Shaping an antibody interface against a DUF4440 protein

The starting design is an antibody Fv that sits with its three heavy-chain binding loops and its third light-chain loop against a short turn and adjoining strand of the target, a DUF4440 domain-containing protein from a Blastocatellia bacterium. All structures and binding changes here come from computation, and none has been measured.

Target sequence: MKSIFAAAALITVLSLCNLTDKLKPSANSNDRQTTTAEKENSEADREAVKNELMKLEKELTDASFAGDISVLARSIADDYVGTGADGSTQTKNQLLASTKPDKVTKSWTITDAQLVSLSKDSAVLTYVQTQLLRNGRTFRARITDTFVKRDGHWLIQAEQQTIMK

Starting design: VH: EVQLLESGGGLVQPGGSLRLSCAASGFTINDYYMMWVRQAPGKGLEWVSGISQFGDGTVYADSVKGRFTISRDNSKNTLYLQMNSLRAEDTAVYYCAYDKYDPETGYTDAIWGQGTMVTVSS VL: DIQMTQSPSTLSASVGDRVTITCRASQSIYDSLAWYQQKPGKAPKLLIYKASKLQSGVPSRFSGSGSGTEFTLTISSLQPDDFATYYCQQLLYSFTFGQGTKVEIK

Structure prediction before any mutation:
Amino acid sequence: MKSIFAAAALITVLSLCNLTDKLKPSANSNDRQTTTAEKENSEADREAVKNELMKLEKELTDASFAGDISVLARSIADDYVGTGADGSTQTKNQLLASTKPDKVTKSWTITDAQLVSLSKDSAVLTYVQTQLLRNGRTFRARITDTFVKRDGHWLIQAEQQTIMK
Amino acid sequence: EVQLLESGGGLVQPGGSLRLSCAASGFTINDYYMMWVRQAPGKGLEWVSGISQFGDGTVYADSVKGRFTISRDNSKNTLYLQMNSLRAEDTAVYYCAYDKYDPETGYTDAIWGQGTMVTVSS
Amino acid sequence: DIQMTQSPSTLSASVGDRVTITCRASQSIYDSLAWYQQKPGKAPKLLIYKASKLQSGVPSRFSGSGSGTEFTLTISSLQPDDFATYYCQQLLYSFTFGQGTKVEIK
């Protein structure tokens, strides 16, 4: 069994995920004028959100390897869908049910993090996760997370993993 | 053609040191876990040490831990084994190998070099 | 280090015999076990990976079974090409080999 993130390693029942793009932005207009101070604040706000989401990712990754279901449950959206490298899909309940302490991963790191998009209530973050196993083998995956902000809290709504060579 | 060629073996007295090299050709070692495996004359295979593609994941067999150091130089496409405090029981042919591993399927296969002989004797 | 113990150390058999080699791990390795065949002067050849999966090009008379701490390599009908030394190897915590089983002609 391999695990890049708890979602990918699971012996869950496969189901087809109909990823309908129902997230239509309200089409309107953010037509406000941007001043120089407003533009600099917007860049600082974007960097602050990126840092916040990366901290959340690191916390969730630690909890996943520790088997700490309570941390996962409060930061993953109820409508979550995970897609493993093999094309399988996973719901929040399936993710939580399959989360167990990992005994073979020695350490992990995250590199090449990019905030791909940011809106008021959504964000897309991509990064490379590298896992070092106890036998010295190393795995890398490109991970893309979709976040939604609900009641002032960022939650993971979707995650896709692609195994890297 | 893919090749691994070990060198640096020879005769050494107990307590001595040797550094083995393994030069790869026909491929780059950059993306591969690399290892050393030894086989004493007439005996079985013994895994000695392994190293991740980035050099940060090193592992050693208990029999050599603290005395041997595995390293790699990806710019020179070469794997190394520094052997210190050598003992008679370290006498063996030392093989370099890279790990063909597929995490999707759990497939694994070691691809071996030709070996270099190390003899530890007074 | 995890210990890998094979039995028997040497086995005498005739062509056509069913041959069974066992391998015990000192702690659970789940299914992270490979079987190799080695002939004198040759590099080891992979037979079985992930405890039971047959490597491409390996005859179907070879099979592997087991999980956890107990594993078996079976040759259903021994052929002349099968006289060799066989090794199990754990790949979960490190890459430890068993001590080998030599299969000899009776």

Numbering runs sequentially along each chain. Target R137 forms a salt bridge with heavy D99 and a hydrogen bond with heavy T108, while heavy Y33, heavy Y101 and light F95 lie against it. Target N135 hydrogen-bonds to heavy Y33 and the backbone of light L91. Farther along the strand, heavy F54 covers target T138 and R140. This design is our first baseline, and any variant that beats the baseline replaces it.

1. Can heavy T108A with light L92Y be regarded as beneficial for engaging the target? Prediction: No, the pair is strongly detrimental. Alanine lacks the hydroxyl that lets heavy T108 bond to target R137, and tyrosine puts a larger ring where light L92 meets target V104. Either could be costly, but the variant has no reliable pose to tell us which. The baseline stays.

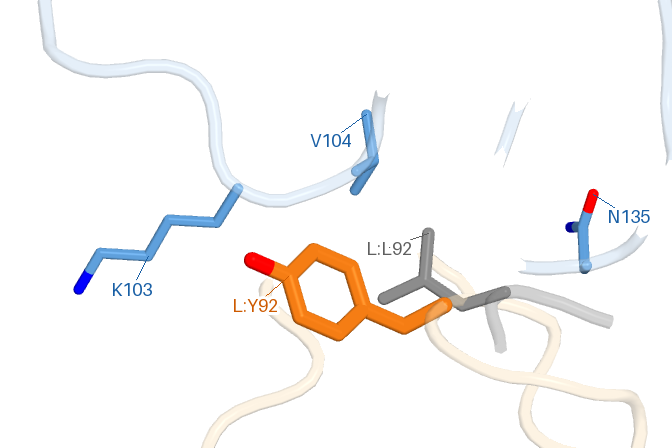
Light L92Y is shown near target K103, V104 and N135, with the old side chain gray, the new one orange and the target's residues blue. Dashes in these pictures mark polar contacts in a single prediction; the text follows the consensus of the predictions, so the two can differ.

2. Which tag fits heavy D99W with heavy T108W: better, worse or tie? Prediction: Worse, by a wide margin. Both original residues are polar partners of target R137, and the variant cannot be placed with confidence. Bulky tryptophans plausibly crowd the arginine while removing its countercharge. Neither edit is kept.

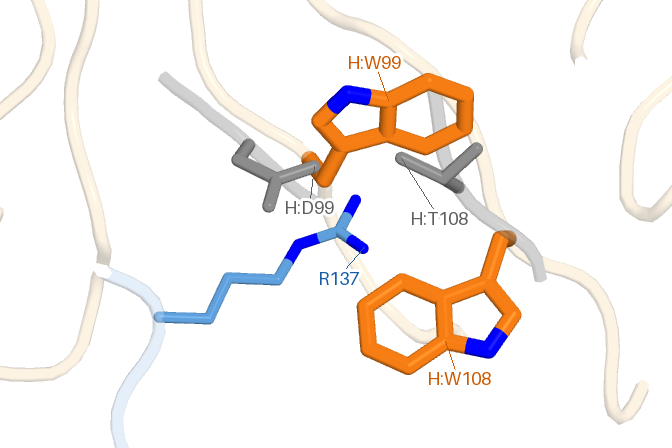
Heavy D99W and T108W appear beside target R137, with the variant laid onto the earlier design's pose.

3. Is the heavy Y33M variant expected to keep, gain or lose binding? Prediction: Likely to gain binding. Methionine gives up the tyrosine's hydrogen bond to the backbone of target N135 but still rests against target N135, G136 and R137. A flexible, nonpolar side chain may fit this turn well enough to outweigh the lost bond. Heavy Y33M joins the baseline.

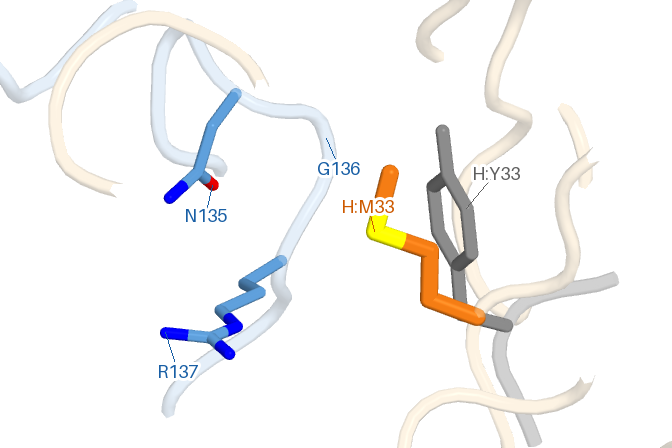
Heavy Y33M is shown with target N135, G136 and R137.

4. How does the variant with light L91N and light F95D bind compared with the baseline? Prediction: It binds far more weakly. In the baseline, light L91 bonds to target N135 through its backbone, which asparagine could also do, and light F95 lays its ring against target N135 and R137. Losing that ring is a reasonable suspect, but with paired edits and no dependable pose, the cause remains open. Both edits are dropped.

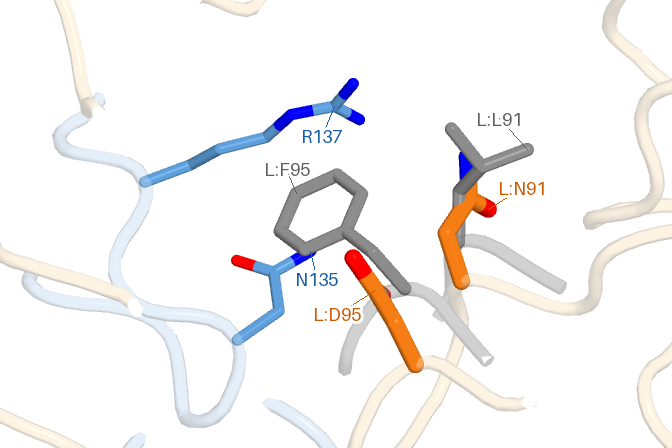
Light L91N and F95D appear with target N135 and R137, with the variant overlaid on the earlier design's pose.

5. Assuming the light Y93M variant were built, would it beat the baseline? Prediction: Probably not; it would fall far short. Light Y93 lies against target K103, V104 and R134, and with methionine no trustworthy pose emerges. This lone edit suggests that a broad aromatic face suits the patch better than a slender chain does. The tyrosine stays.

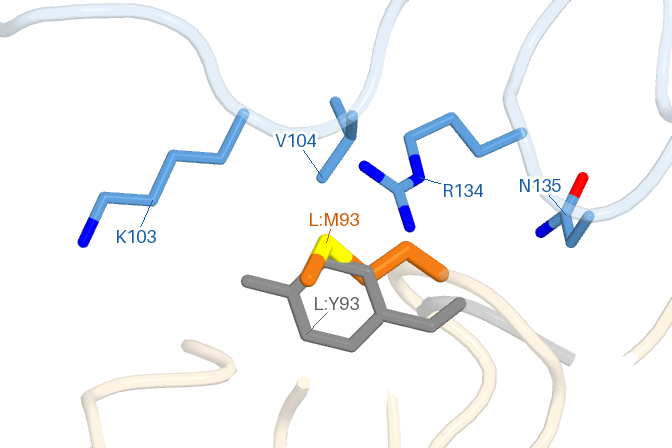
Light Y93M is shown with target K103, V104, R134 and N135.

6. Does binding rise after heavy S52N and light L91Q? Prediction: Yes, it rises. Heavy S52 touches target G136, whereas the longer asparagine reaches target T138 and hydrogen-bonds to it. The pose shifts, and heavy Q53 gains a bond to the backbone of that same threonine. Light Q91 retains the backbone bond to target N135. The added bonds along the strand are a plausible explanation, although neither edit is tested alone. Both enter the baseline.

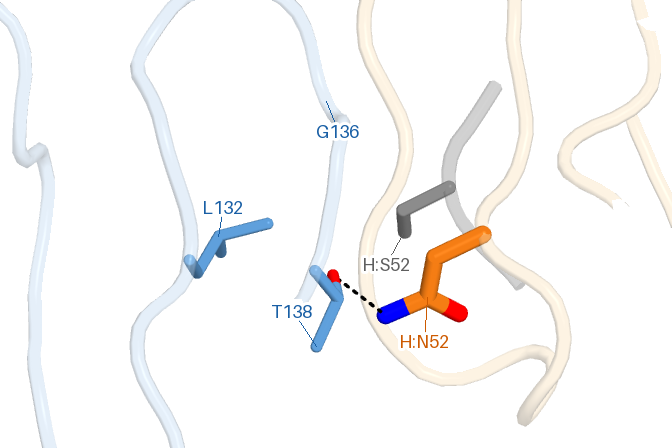
Heavy S52N is shown with target L132, G136 and T138.

7. Can heavy N52K be regarded as beneficial for engaging the target? Prediction: No, it is highly detrimental. Lysine touches target L132 and T138 but loses the hydrogen bond to the latter. The pose moves, and heavy F54 also comes away from target T138. The position seems to suit a short, neutral amide much better than a long, charged chain, and the baseline holds.

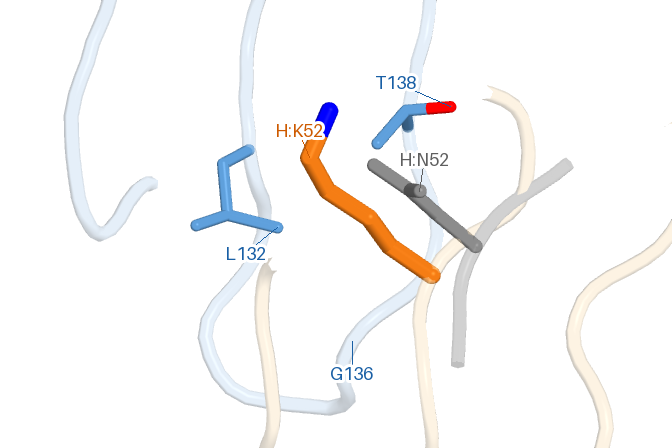
Heavy N52K is shown with target L132, G136 and T138.

8. Better, worse or tie: which describes heavy M33Q with light K50N? Prediction: Worse. Glutamine still meets target G136 and R137, while light N50 loses the lysine's faint contact with target S3. Elsewhere, target N135 loses its contact with heavy V59 and its bond to the backbone of light L92. A more polar residue at heavy 33 may unsettle the turn, though the light edit could contribute. Neither is carried forward.

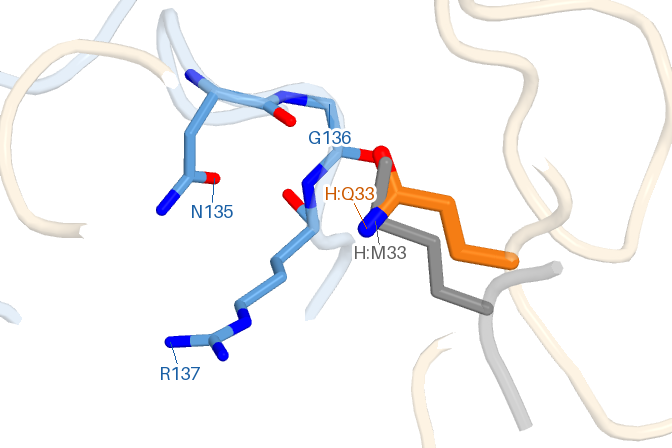
Heavy M33Q is shown with target N135, G136 and R137.

9. Should we expect heavy E104I with light Y93F to keep, gain or lose binding? Prediction: Likely to gain binding. Heavy E104 touches target A85 but holds its negative charge near target D86. Isoleucine removes that like-charge pairing and nestles against target A85, D86 and I163. Light F93 keeps an aromatic ring and the backbone-to-backbone bond with target N135, while its contact moves from target R134 to V104. Relief of repulsion probably helps, but the gain belongs to the pair, and both join the baseline.

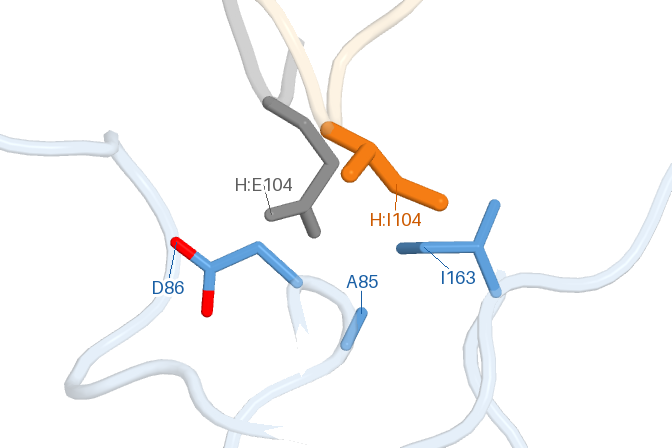
Heavy E104I is shown with target A85, D86 and I163.

10. How does the variant with heavy I104E and light F95M bind relative to the baseline? Prediction: It binds more weakly. The restored glutamate touches target I163 and makes a backbone bond to target K2, but leaves target A85 and D86. Light M95 keeps the phenylalanine's partners. The shifted pose adds contacts with target K106, R134 and R137, yet heavy Q53 loses target T138, and heavy V59 and light L92 lose target N135. The new contacts apparently fail to repay these losses, so the baseline stands.

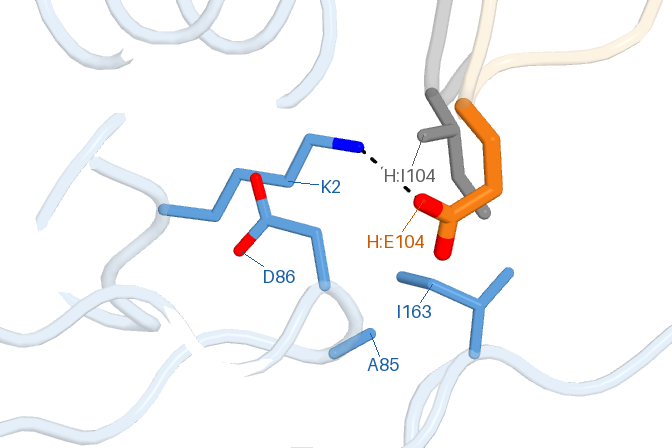
Heavy I104E is shown with target K2, A85, D86 and I163.

11. If the variant with heavy N52Y and light D31E were built, would it beat the baseline? Prediction: Probably not; it would trail far behind. The antibody adopts a different pose, with heavy Y52 against target R134 and N135 and the bond to target T138 gone. The light edit merely trades a glancing contact with target M1 for one with target K165. As with lysine, the larger residue at heavy 52 is the likelier problem. Both edits are set aside.

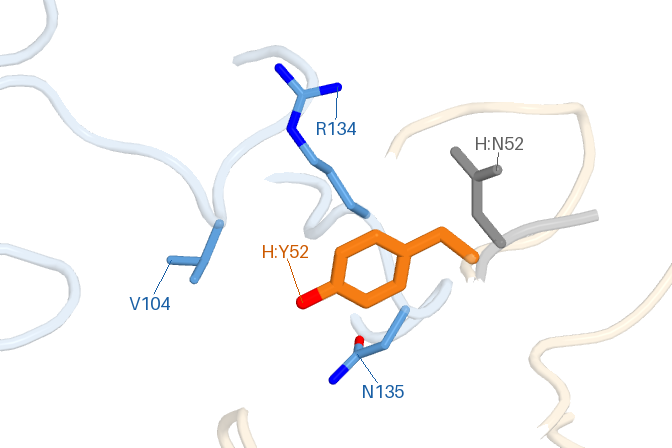
Heavy N52Y appears with target V104, R134 and N135, with the old binder laid onto the new pose.

12. Does binding rise after heavy P103V and light Y30L? Prediction: No, it stays about flat. Valine, compact and nonpolar like proline, covers the same target F139 and I163. Light Y30 rests on target M1, whereas leucine only grazes target K2. The substitutions appear tolerable together, but the baseline is unchanged.

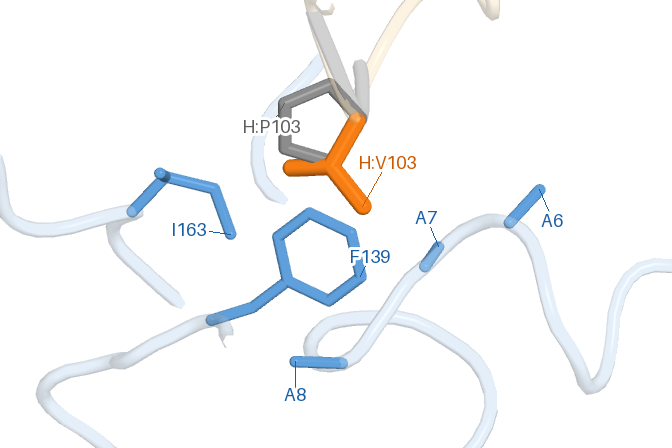
Heavy P103V is shown with target A6, A7, A8, F139 and I163.

13. Can light L92R with light F93Y be regarded as beneficial? Prediction: No, the pair is essentially inconsequential. Light R92 still touches target V104 but loses the backbone bond to target N135. Light Y93 keeps its own backbone bond and spreads across target K103, V104 and R134, while light Q91 gains a bond to target R137. Gains and losses may cancel, and neither edit is adopted.

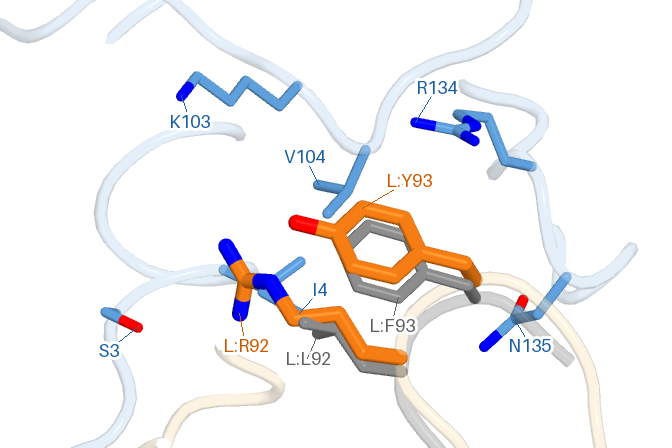
Light L92R and F93Y are shown with target residues including K103, V104, R134 and N135.

14. Which tag belongs on heavy F54G with light F93D: better, worse or tie? Prediction: Worse. Glycine has no side chain to replace the ring lying on target T138 and R140. Light D93 forms a salt bridge with target R134 but loses its backbone bond with target N135. As the pose shifts, the light chain picks up contacts with target K103 and R134, while further contacts with target N135, T138 and F139 disappear. The salt bridge seems too little compensation for removing both rings, and the baseline remains.

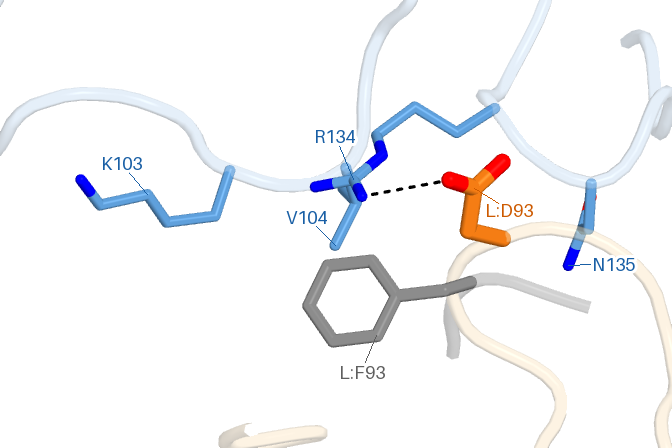
Light F93D is shown with target K103, V104, R134 and N135.

The best design overall is variant 9, which carries heavy Y33M, S52N and E104I with light L91Q and Y93F. It is predicted to bind far better than the start, with moderate confidence in the modelled interface.

Final design: VH: EVQLLESGGGLVQPGGSLRLSCAASGFTINDYMMMWVRQAPGKGLEWVSGINQFGDGTVYADSVKGRFTISRDNSKNTLYLQMNSLRAEDTAVYYCAYDKYDPITGYTDAIWGQGTMVTVSS VL: DIQMTQSPSTLSASVGDRVTITCRASQSIYDSLAWYQQKPGKAPKLLIYKASKLQSGVPSRFSGSGSGTEFTLTISSLQPDDFATYYCQQQLFSFTFGQGTKVEIK

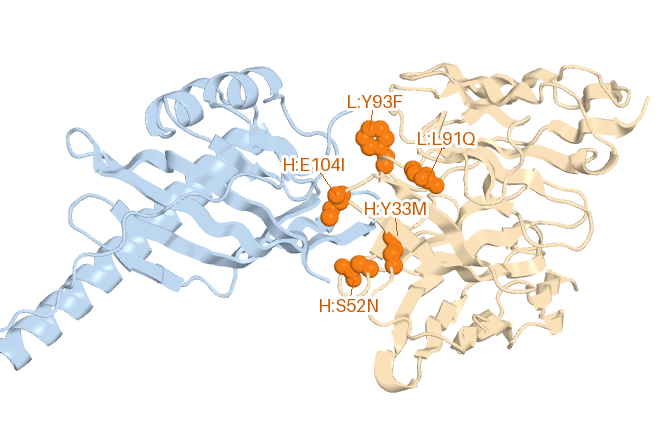
The whole final complex shows the target in pale blue and the binder in pale orange, with side chains that differ from the start as orange spheres.

So what does this target want from a binder? The predictions favor a close hold on its turn and strand from N135 to R140. Target R137 pairs with acidic heavy D99 and is flanked by flexible, nonpolar heavy M33 and the rings of heavy Y101 and light F95. Target N135 bonds to the backbone of light 91 to 93, where position 93 does best with an aromatic side chain. Target T138 suits the short amide of heavy N52, supported by heavy Q53 and F54. Compact nonpolar residues fit heavy 103, beside target F139, and heavy 104, beside target A85, D86 and I163.

The predictions disfavor long or bulky residues at heavy 52 and methionine at light 93. Less certainly, because the evidence comes from paired edits, they also disfavor negative charge near target D86, replacing heavy D99 or T108 with nonpolar residues, and trading interface rings for glycine or aspartate.